# Substitutions in a minibinder against holo-[acyl-carrier-protein] synthase

The starting design was an 89-residue minibinder that lay with its third strand paired to a strand of holo-[acyl-carrier-protein] synthase from Bacilli, and its second helix against the adjoining sheet. All structures and binding outcomes described here were computed rather than measured.

Target sequence: MIYGIGVDIEEIDRIRKMADRQHFVTKVLTPNEVAVYEALSDKRSAEFLAGRWSAKEAYSKALGTGIGHAVSFQDVEILDDETGKPVLVQHPFEGNGFVSISHTRDLVMTQVLLEGVSEK

Starting design: DLSRRIEIYPKDGSLRLDLREGNFSASLRLPLSIIGDYEKVVKDLRKRLEELADAAEAGDDKKILKAALKFTKLLLKILKEAADADDNQ

This is the structural model for those sequences.
Amino acid sequence: MIYGIGVDIEEIDRIRKMADRQHFVTKVLTPNEVAVYEALSDKRSAEFLAGRWSAKEAYSKALGTGIGHAVSFQDVEILDDETGKPVLVQHPFEGNGFVSISHTRDLVMTQVLLEGVSEK
Amino acid sequence: DLSRRIEIYPKDGSLRLDLREGNFSASLRLPLSIIGDYEKVVKDLRKRLEELADAAEAGDDKKILKAALKFTKLLLKILKEAADADDNQ
Repeated sequence: MIYGIGVDIEEIDRIRKMADRQHFVTKVLTPNEVAVYEALSDKRSAEFLAGRWSAKEAYSKALGTGIGHAVSFQDVEILDDETGKPVLVQHPFEGNGFVSISHTRDLVMTQVLLEGVSEK
Repeated sequence: DLSRRIEIYPKDGSLRLDLREGNFSASLRLPLSIIGDYEKVVKDLRKRLEELADAAEAGDDKKILKAALKFTKLLLKILKEAADADDNQ
């Protein structure tokens, strides 16, 4: 049973032009995600940060609560699997979560689908 | 009350879309900068949200996935048109 769907589209330049980017990084990324972020080039790190931020916004939209009330950025962790596909490895929803992250040169698009288990 | 709620509105440089149908929710934030024909895009997005709401009301996961796919295809079309416009200065 599908619980909710969240979609977010962001301009990557919002991250590139951010005055206090490091504070934003520590707010949005989990320690494991920070480790990935810090290993990337400048260009790819902006895309990564934008992607994870956007995906966590999409997660909160799928949940229907918004970030900062029932769910914080640190409650959601998204890491790549062995094939490079992003996976929700940690999240508070009691059910299955699926994430997709795509980007162009200038834009990132993320989608989250939450599937409930309470109907079983 | 059993009424659905669909809101589409601009805020902070983005078009915001929120759907609630019972316990089901769907939301989107889309930068206004990538929207060419505003009225057409809003009309098309509203149609896709109505289809998604109908599927959610039916409680049919297969219908929900089909409607979500159509919604995603519309979003990809919007993104492609924006990318093409940037290349054609």

Binder Ser25, Ser27 and Arg29 made backbone hydrogen bonds along target Ile5, Val7 and Ile9. From the binder's helix, Ile64 and Leu65 covered target Ile2, while Leu75 and Leu79 met the hydrophobic patch formed by target Val7, Ile9 and Met109. Each candidate was compared with the baseline, meaning the best design up to that point.

## p.Arg29Gln

The p.Arg29Gln candidate was predicted to bind more weakly than the starting design. Binder Arg29 had formed salt bridges with target Asp8, Glu10 and Glu57, despite lying near target Arg14 and Lys61. The candidate could not be placed reliably, but neutral glutamine probably gave up a useful attraction to the acidic cluster.

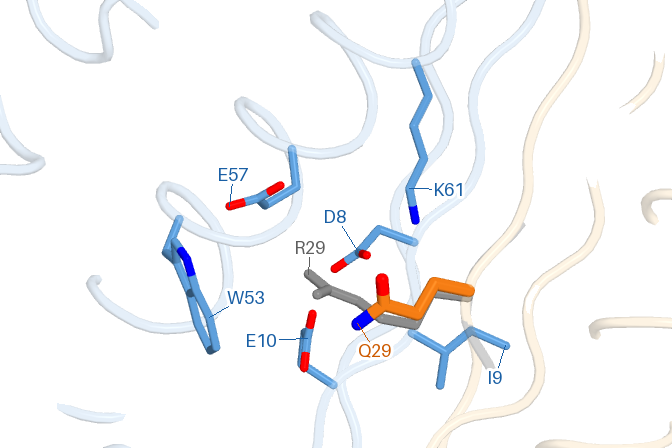
Binder p.Arg29Gln, with the old side chain in gray, the new one in orange and target residues, including Asp8, Glu10 and Glu57, in blue. These views use one predicted model apiece and draw its polar contacts as dashes; the text follows the consensus of the predictions, so the two can differ.

## p.Pro31Ile

The predicted effect of p.Pro31Ile was negative. At the end of the binder's third strand, proline had rested against target Ile9, Glu10 and Glu11. No dependable binding geometry emerged with isoleucine, which may have lacked the backbone constraint or compact shape of the ring.

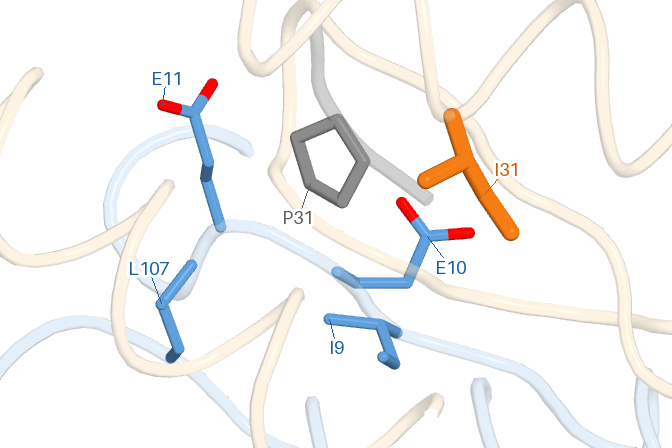
Binder p.Pro31Ile, laid onto the baseline pose, beside target Ile9, Glu10, Glu11 and Leu107.

## p.Arg20Val

In the binder's second strand, p.Arg20Val was expected to reduce affinity. Arginine had donated a hydrogen bond to the backbone of target Gly64, which a valine side chain cannot do. The candidate's placement was uncertain, so the decline could not be traced to that bond.

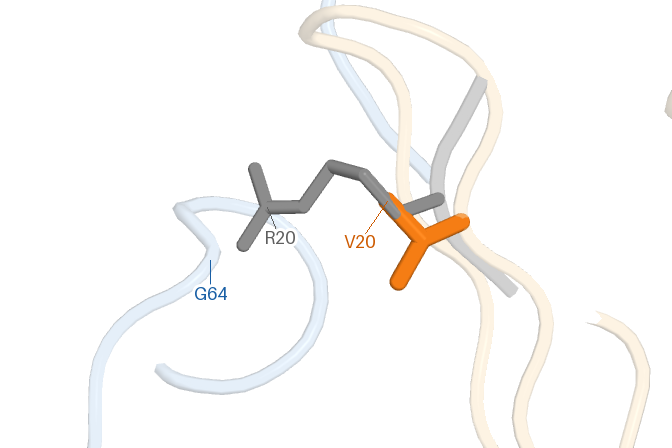
Binder p.Arg20Val near target Gly64.

## p.Ser25Arg

The p.Ser25Arg substitution was predicted to improve binding and entered the baseline. Serine, in the pairing strand, had hydrogen-bonded to the backbones of target Ile5 and Ala62. Arginine kept the Ile5 pairing, added backbone pairing and another hydrogen bond with target Tyr3, and lay against Tyr3, Ala62 and Gly64.

Its reach and the longer pairing plausibly outweighed two other changes: binder Arg20 lost its bond to target Gly64, and binder Asp61 came near the like-charged target Glu115.

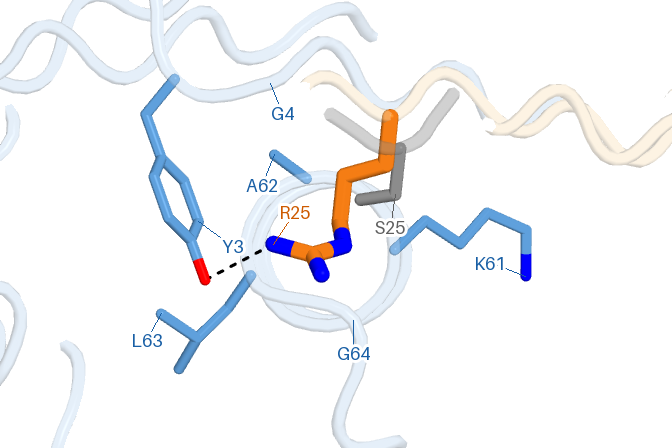
Binder p.Ser25Arg among target Tyr3, Ala62, Leu63 and Gly64.

## p.Phe24Tyr

With p.Phe24Tyr, the design was predicted to bind more weakly. Binder Phe24 had contacted target Ile2 and Ile5, whereas tyrosine met Ile2, Tyr3 and Gly4. Binder Arg25 also lost contact with target Ala62. The added hydroxyl may have steered the ring away from the nonpolar surface of target Ile5.

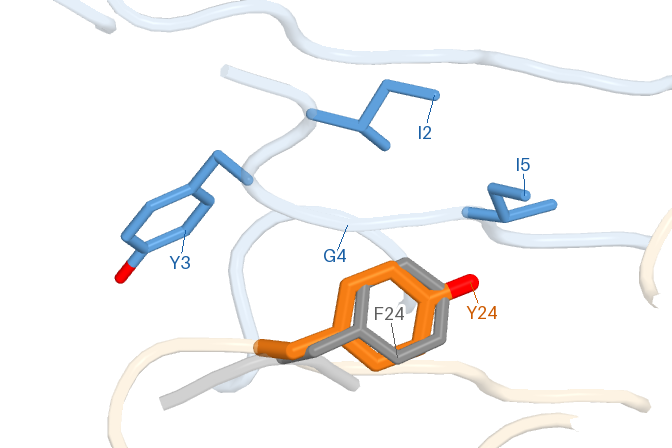
Binder p.Phe24Tyr beside target Ile2, Tyr3, Gly4 and Ile5.

## p.Ala26Phe

The p.Ala26Phe substitution was expected to enhance affinity greatly and was carried forward. Alanine at this position in the pairing strand had only grazed target Ile5, while phenylalanine settled against both Ile5 and Val7. The ring probably filled unused space, burying hydrophobic surface directly beside the backbone hydrogen bonds.

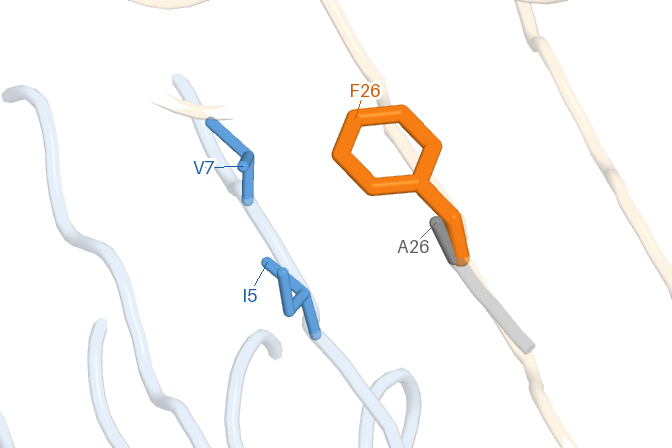
Binder p.Ala26Phe with target Ile5 and Val7.

## p.Arg29His

The p.Arg29His substitution was predicted to impair binding severely. Arginine had paired with the backbone of target Val7 and Ile9 and formed salt bridges with Asp8 and Glu10. Histidine lost these interactions and lay against target Lys61, although binder Leu28 gained contact with target Ile9. A shorter, mostly uncharged side chain appeared ill suited to the acidic site.

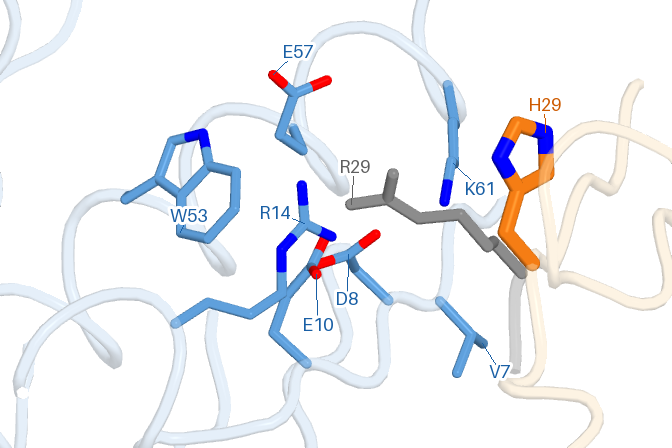
Binder p.Arg29His among target Val7, Asp8, Glu10 and Lys61.

## p.Ile34Ala and p.Thr72Asn

Together, p.Ile34Ala and p.Thr72Asn had a strongly negative predicted effect. Binder Ile34, in a loop, had leaned on target Leu107, which alanine scarcely reached. In the binder's helix, asparagine preserved threonine's hydrogen bond to target Gln111, and Asp86 no longer lay near the like-charged target Asp106. Lost hydrophobic contact was a possible cause, but neither substitution was tested alone.

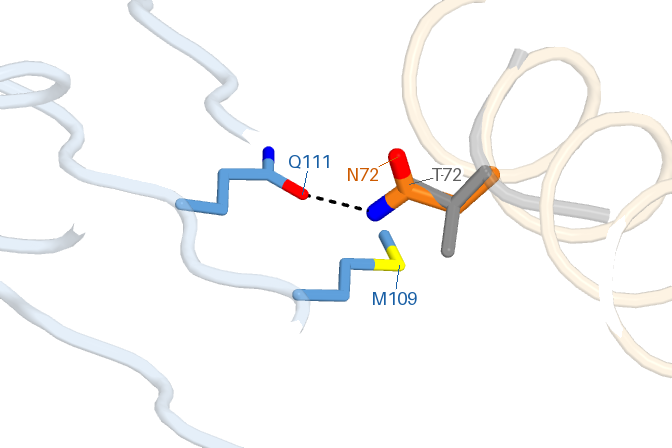
Binder p.Thr72Asn beside target Met109 and Gln111.

## p.Asn23Trp and p.Arg25Leu

The candidate carrying p.Asn23Trp and p.Arg25Leu was predicted to bind far more weakly. Binder Asn23 had brushed target Tyr3 from a loop, while binder Arg25 had paired with target Tyr3 and Ile5 and contacted Ala62 and Gly64. The new complex was too uncertain to interpret. Tryptophan's bulk, the loss of arginine's reach and polar tip, or both could have been responsible.

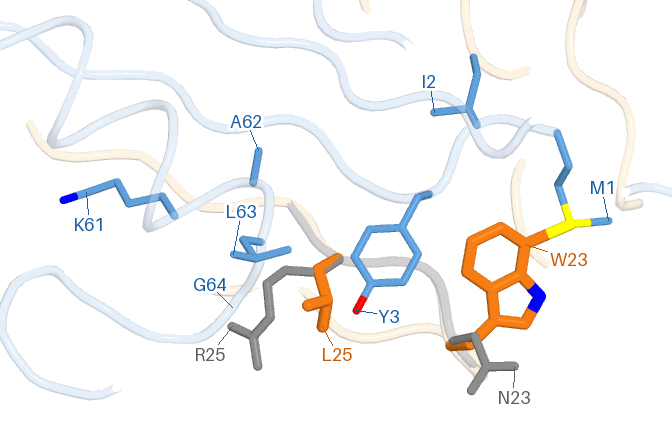
Binder p.Asn23Trp and p.Arg25Leu near target Tyr3, Ala62 and Gly64.

## p.Pro31Tyr and p.Ser33Asn

Combining p.Pro31Tyr with p.Ser33Asn was expected to reduce affinity sharply. In the baseline, binder Pro31 touched target Ile9, and Ser33 in the following loop hydrogen-bonded to target Glu11. Larger side chains may have disturbed the exit from the strand, but no trustworthy arrangement was obtained, and their effects could not be separated.

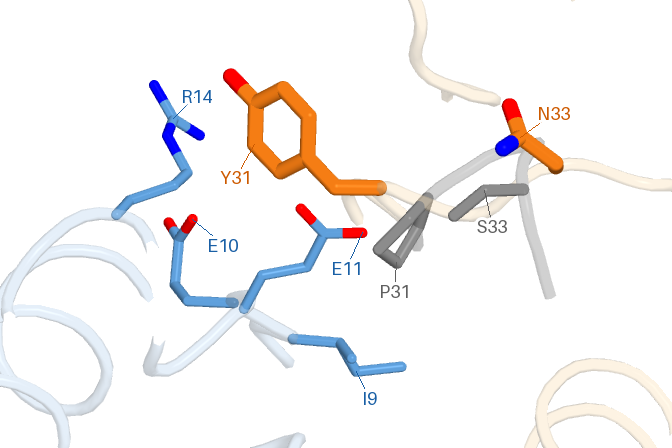
Binder p.Pro31Tyr and p.Ser33Asn with target Ile9, Glu10, Glu11 and Arg14.

## p.Arg29Lys

The predicted effect of p.Arg29Lys was about neutral, and the baseline kept arginine. Lysine preserved the backbone pairing with target Val7 and Ile9 and the salt bridges with Asp8 and Glu10. It remained near target Arg14 but no longer approached Lys61. Set beside glutamine and histidine, this suggested that the site favored a positive charge on a long, flexible side chain.

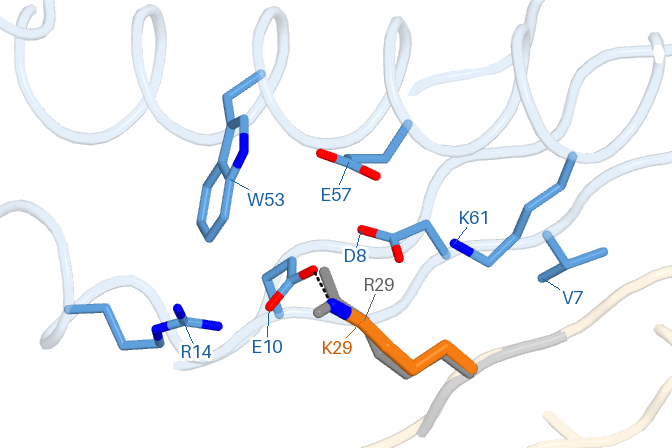
Binder p.Arg29Lys among target Asp8, Glu10, Arg14 and Lys61.

## p.Ala68Val

In the binder's second helix, p.Ala68Val was predicted to impair binding greatly. Valine made fuller contact with target Ile5 than alanine had, while binder Phe24 lost contact with target Gly4 and binder Asp61 drew away from target Glu115. These changes did not readily explain so large a decline. The branched side chain may have crowded the interface or suited the helix less well.

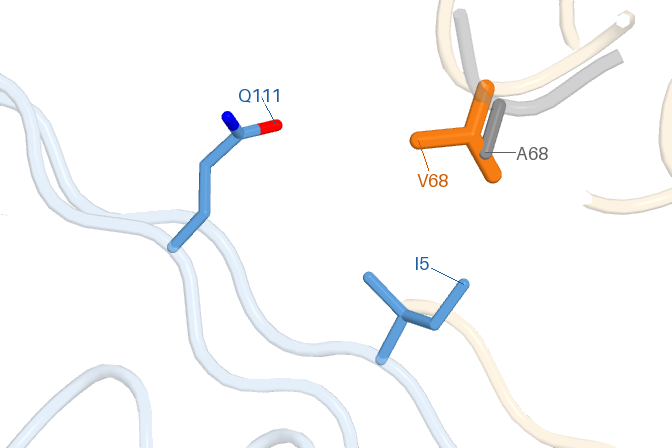
Binder p.Ala68Val beside target Ile5 and Gln111.

## p.Pro31Ala

The p.Pro31Ala candidate was predicted to bind much more weakly. Proline had sat against target Ile9, and with alanine the binder's position was unresolved. Because both a smaller residue and the larger isoleucine had fared poorly, proline's shape or rigidity probably mattered more than its size.

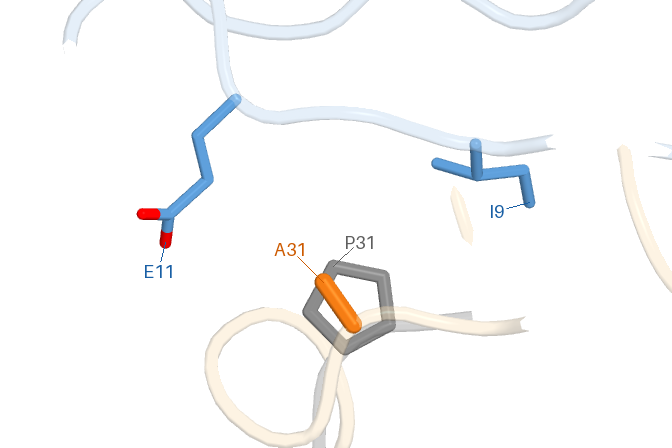
Binder p.Pro31Ala near target Ile9 and Glu11.

## p.Phe24Val

The p.Phe24Val substitution was expected to reduce affinity substantially. The binder's phenylalanine had spanned target Ile2, Gly4 and Ile5. Valine is also hydrophobic but was probably too short to cover that surface, although the candidate yielded no reliable complex in which to check this.

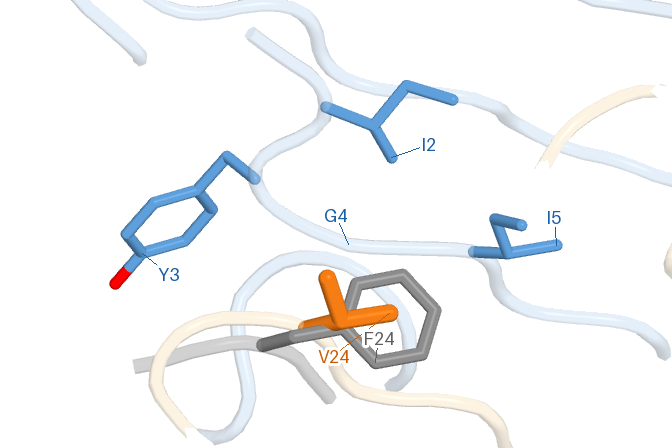
Binder p.Phe24Val with target Ile2, Tyr3, Gly4 and Ile5.

## p.Ser27Ala and p.Leu28Ala

With p.Ser27Ala and p.Leu28Ala, the candidate was predicted to bind more tightly and became the baseline. Binder Ala27 kept serine's backbone pairing with target Ile5 and Val7 and its contact with Lys61, while binder Ala28, like leucine, touched target Val7. Binder Leu75 gained contact with target Ile9, and binder Leu79 lost contact with target Met109.

Smaller side chains may have let the strand and helix settle differently, but the contacts gave no clear explanation, and neither substitution could be credited alone.

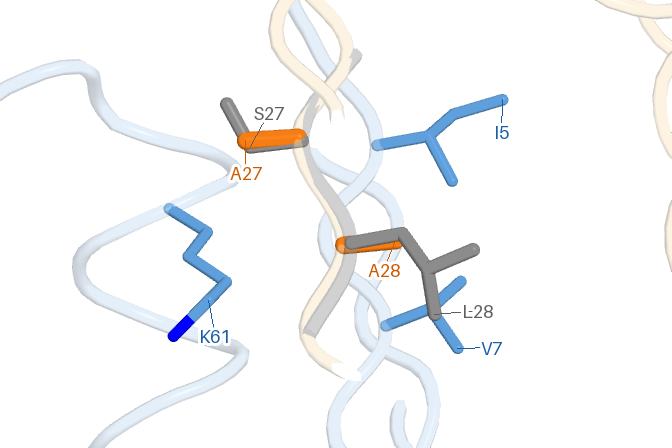
Binder p.Ser27Ala and p.Leu28Ala beside target Ile5, Val7 and Lys61.

## p.Ile34Met

For p.Ile34Met, the predicted effect was negative. In this baseline, the binder's isoleucine only skimmed target Ile9 and Leu107. Methionine engaged both more fully, while binder Arg25 lost contact with target Ala62. The added contact did not account for the outcome, which might have reflected the cost of ordering a flexible side chain.

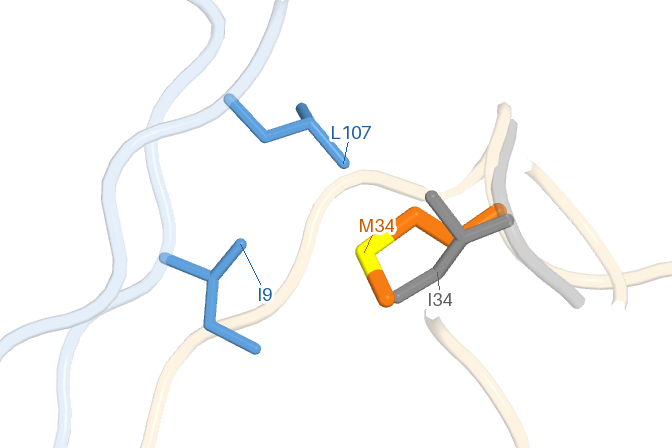
Binder p.Ile34Met near target Ile9 and Leu107.

## p.Phe24Glu and p.Leu79Met

The pair p.Phe24Glu and p.Leu79Met was predicted to impair binding severely. Glutamate exchanged phenylalanine's contacts with target Ile2, Gly4 and Ile5 for marginal ones with Met1, Ile2 and Tyr3, and binder Arg25 no longer lay against target Tyr3. Methionine kept leucine's contact with target Ile9 and added Leu107 and Met109.

Other gains included a salt bridge from binder Asp87 to target Arg105. Replacing a ring with a charge beside a nonpolar surface plausibly outweighed them, though the two substitutions were not separated.

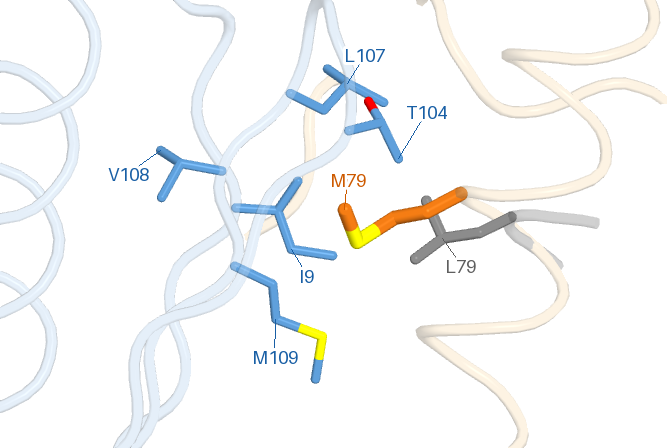
Binder p.Leu79Met among target Ile9, Leu107 and Met109.

## The resulting design and what the target favored

The best design carried p.Ser25Arg, p.Ala26Phe, p.Ser27Ala and p.Leu28Ala. It was predicted to bind far more tightly than the starting design, and its interface was modelled with confidence.

Final design: DLSRRIEIYPKDGSLRLDLREGNFRFAARLPLSIIGDYEKVVKDLRKRLEELADAAEAGDDKKILKAALKFTKLLLKILKEAADADDNQ

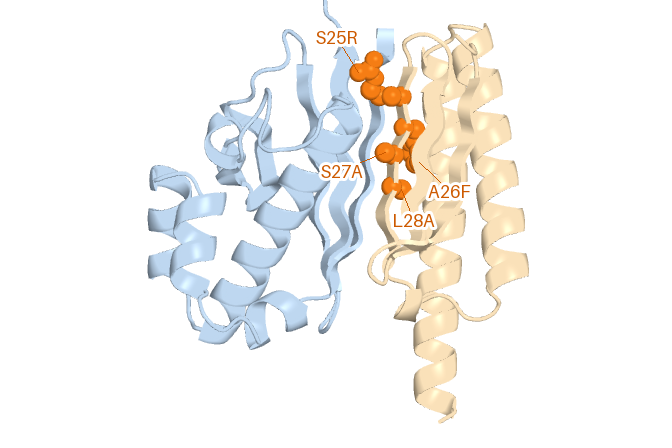
The final complex, with the target in pale blue, the binder in pale orange and side chains that differ from the start as orange spheres.

The predictions favored a binder strand paired along target Tyr3, Ile5, Val7 and Ile9. On that strand they favored phenylalanine at positions 24 and 26 over the target's hydrophobic side chains, arginine at 25 reaching toward target Tyr3 and Ala62, and alanines at 27 and 28, taken as a pair. Binder position 29 suited arginine or lysine facing target Asp8 and Glu10, and position 31 suited proline. The binder's helix supplied further nonpolar cover through Ile64, Leu65, Phe71, Leu75 and Leu79, although none of these was varied alone.

In the binder, the predictions argued against shortening Phe24 or making it more polar, removing the charge at 29, replacing Pro31 or placing valine at 20. They also disfavored methionine at 34 and valine at 68, where added contact with the target came with weaker predicted binding.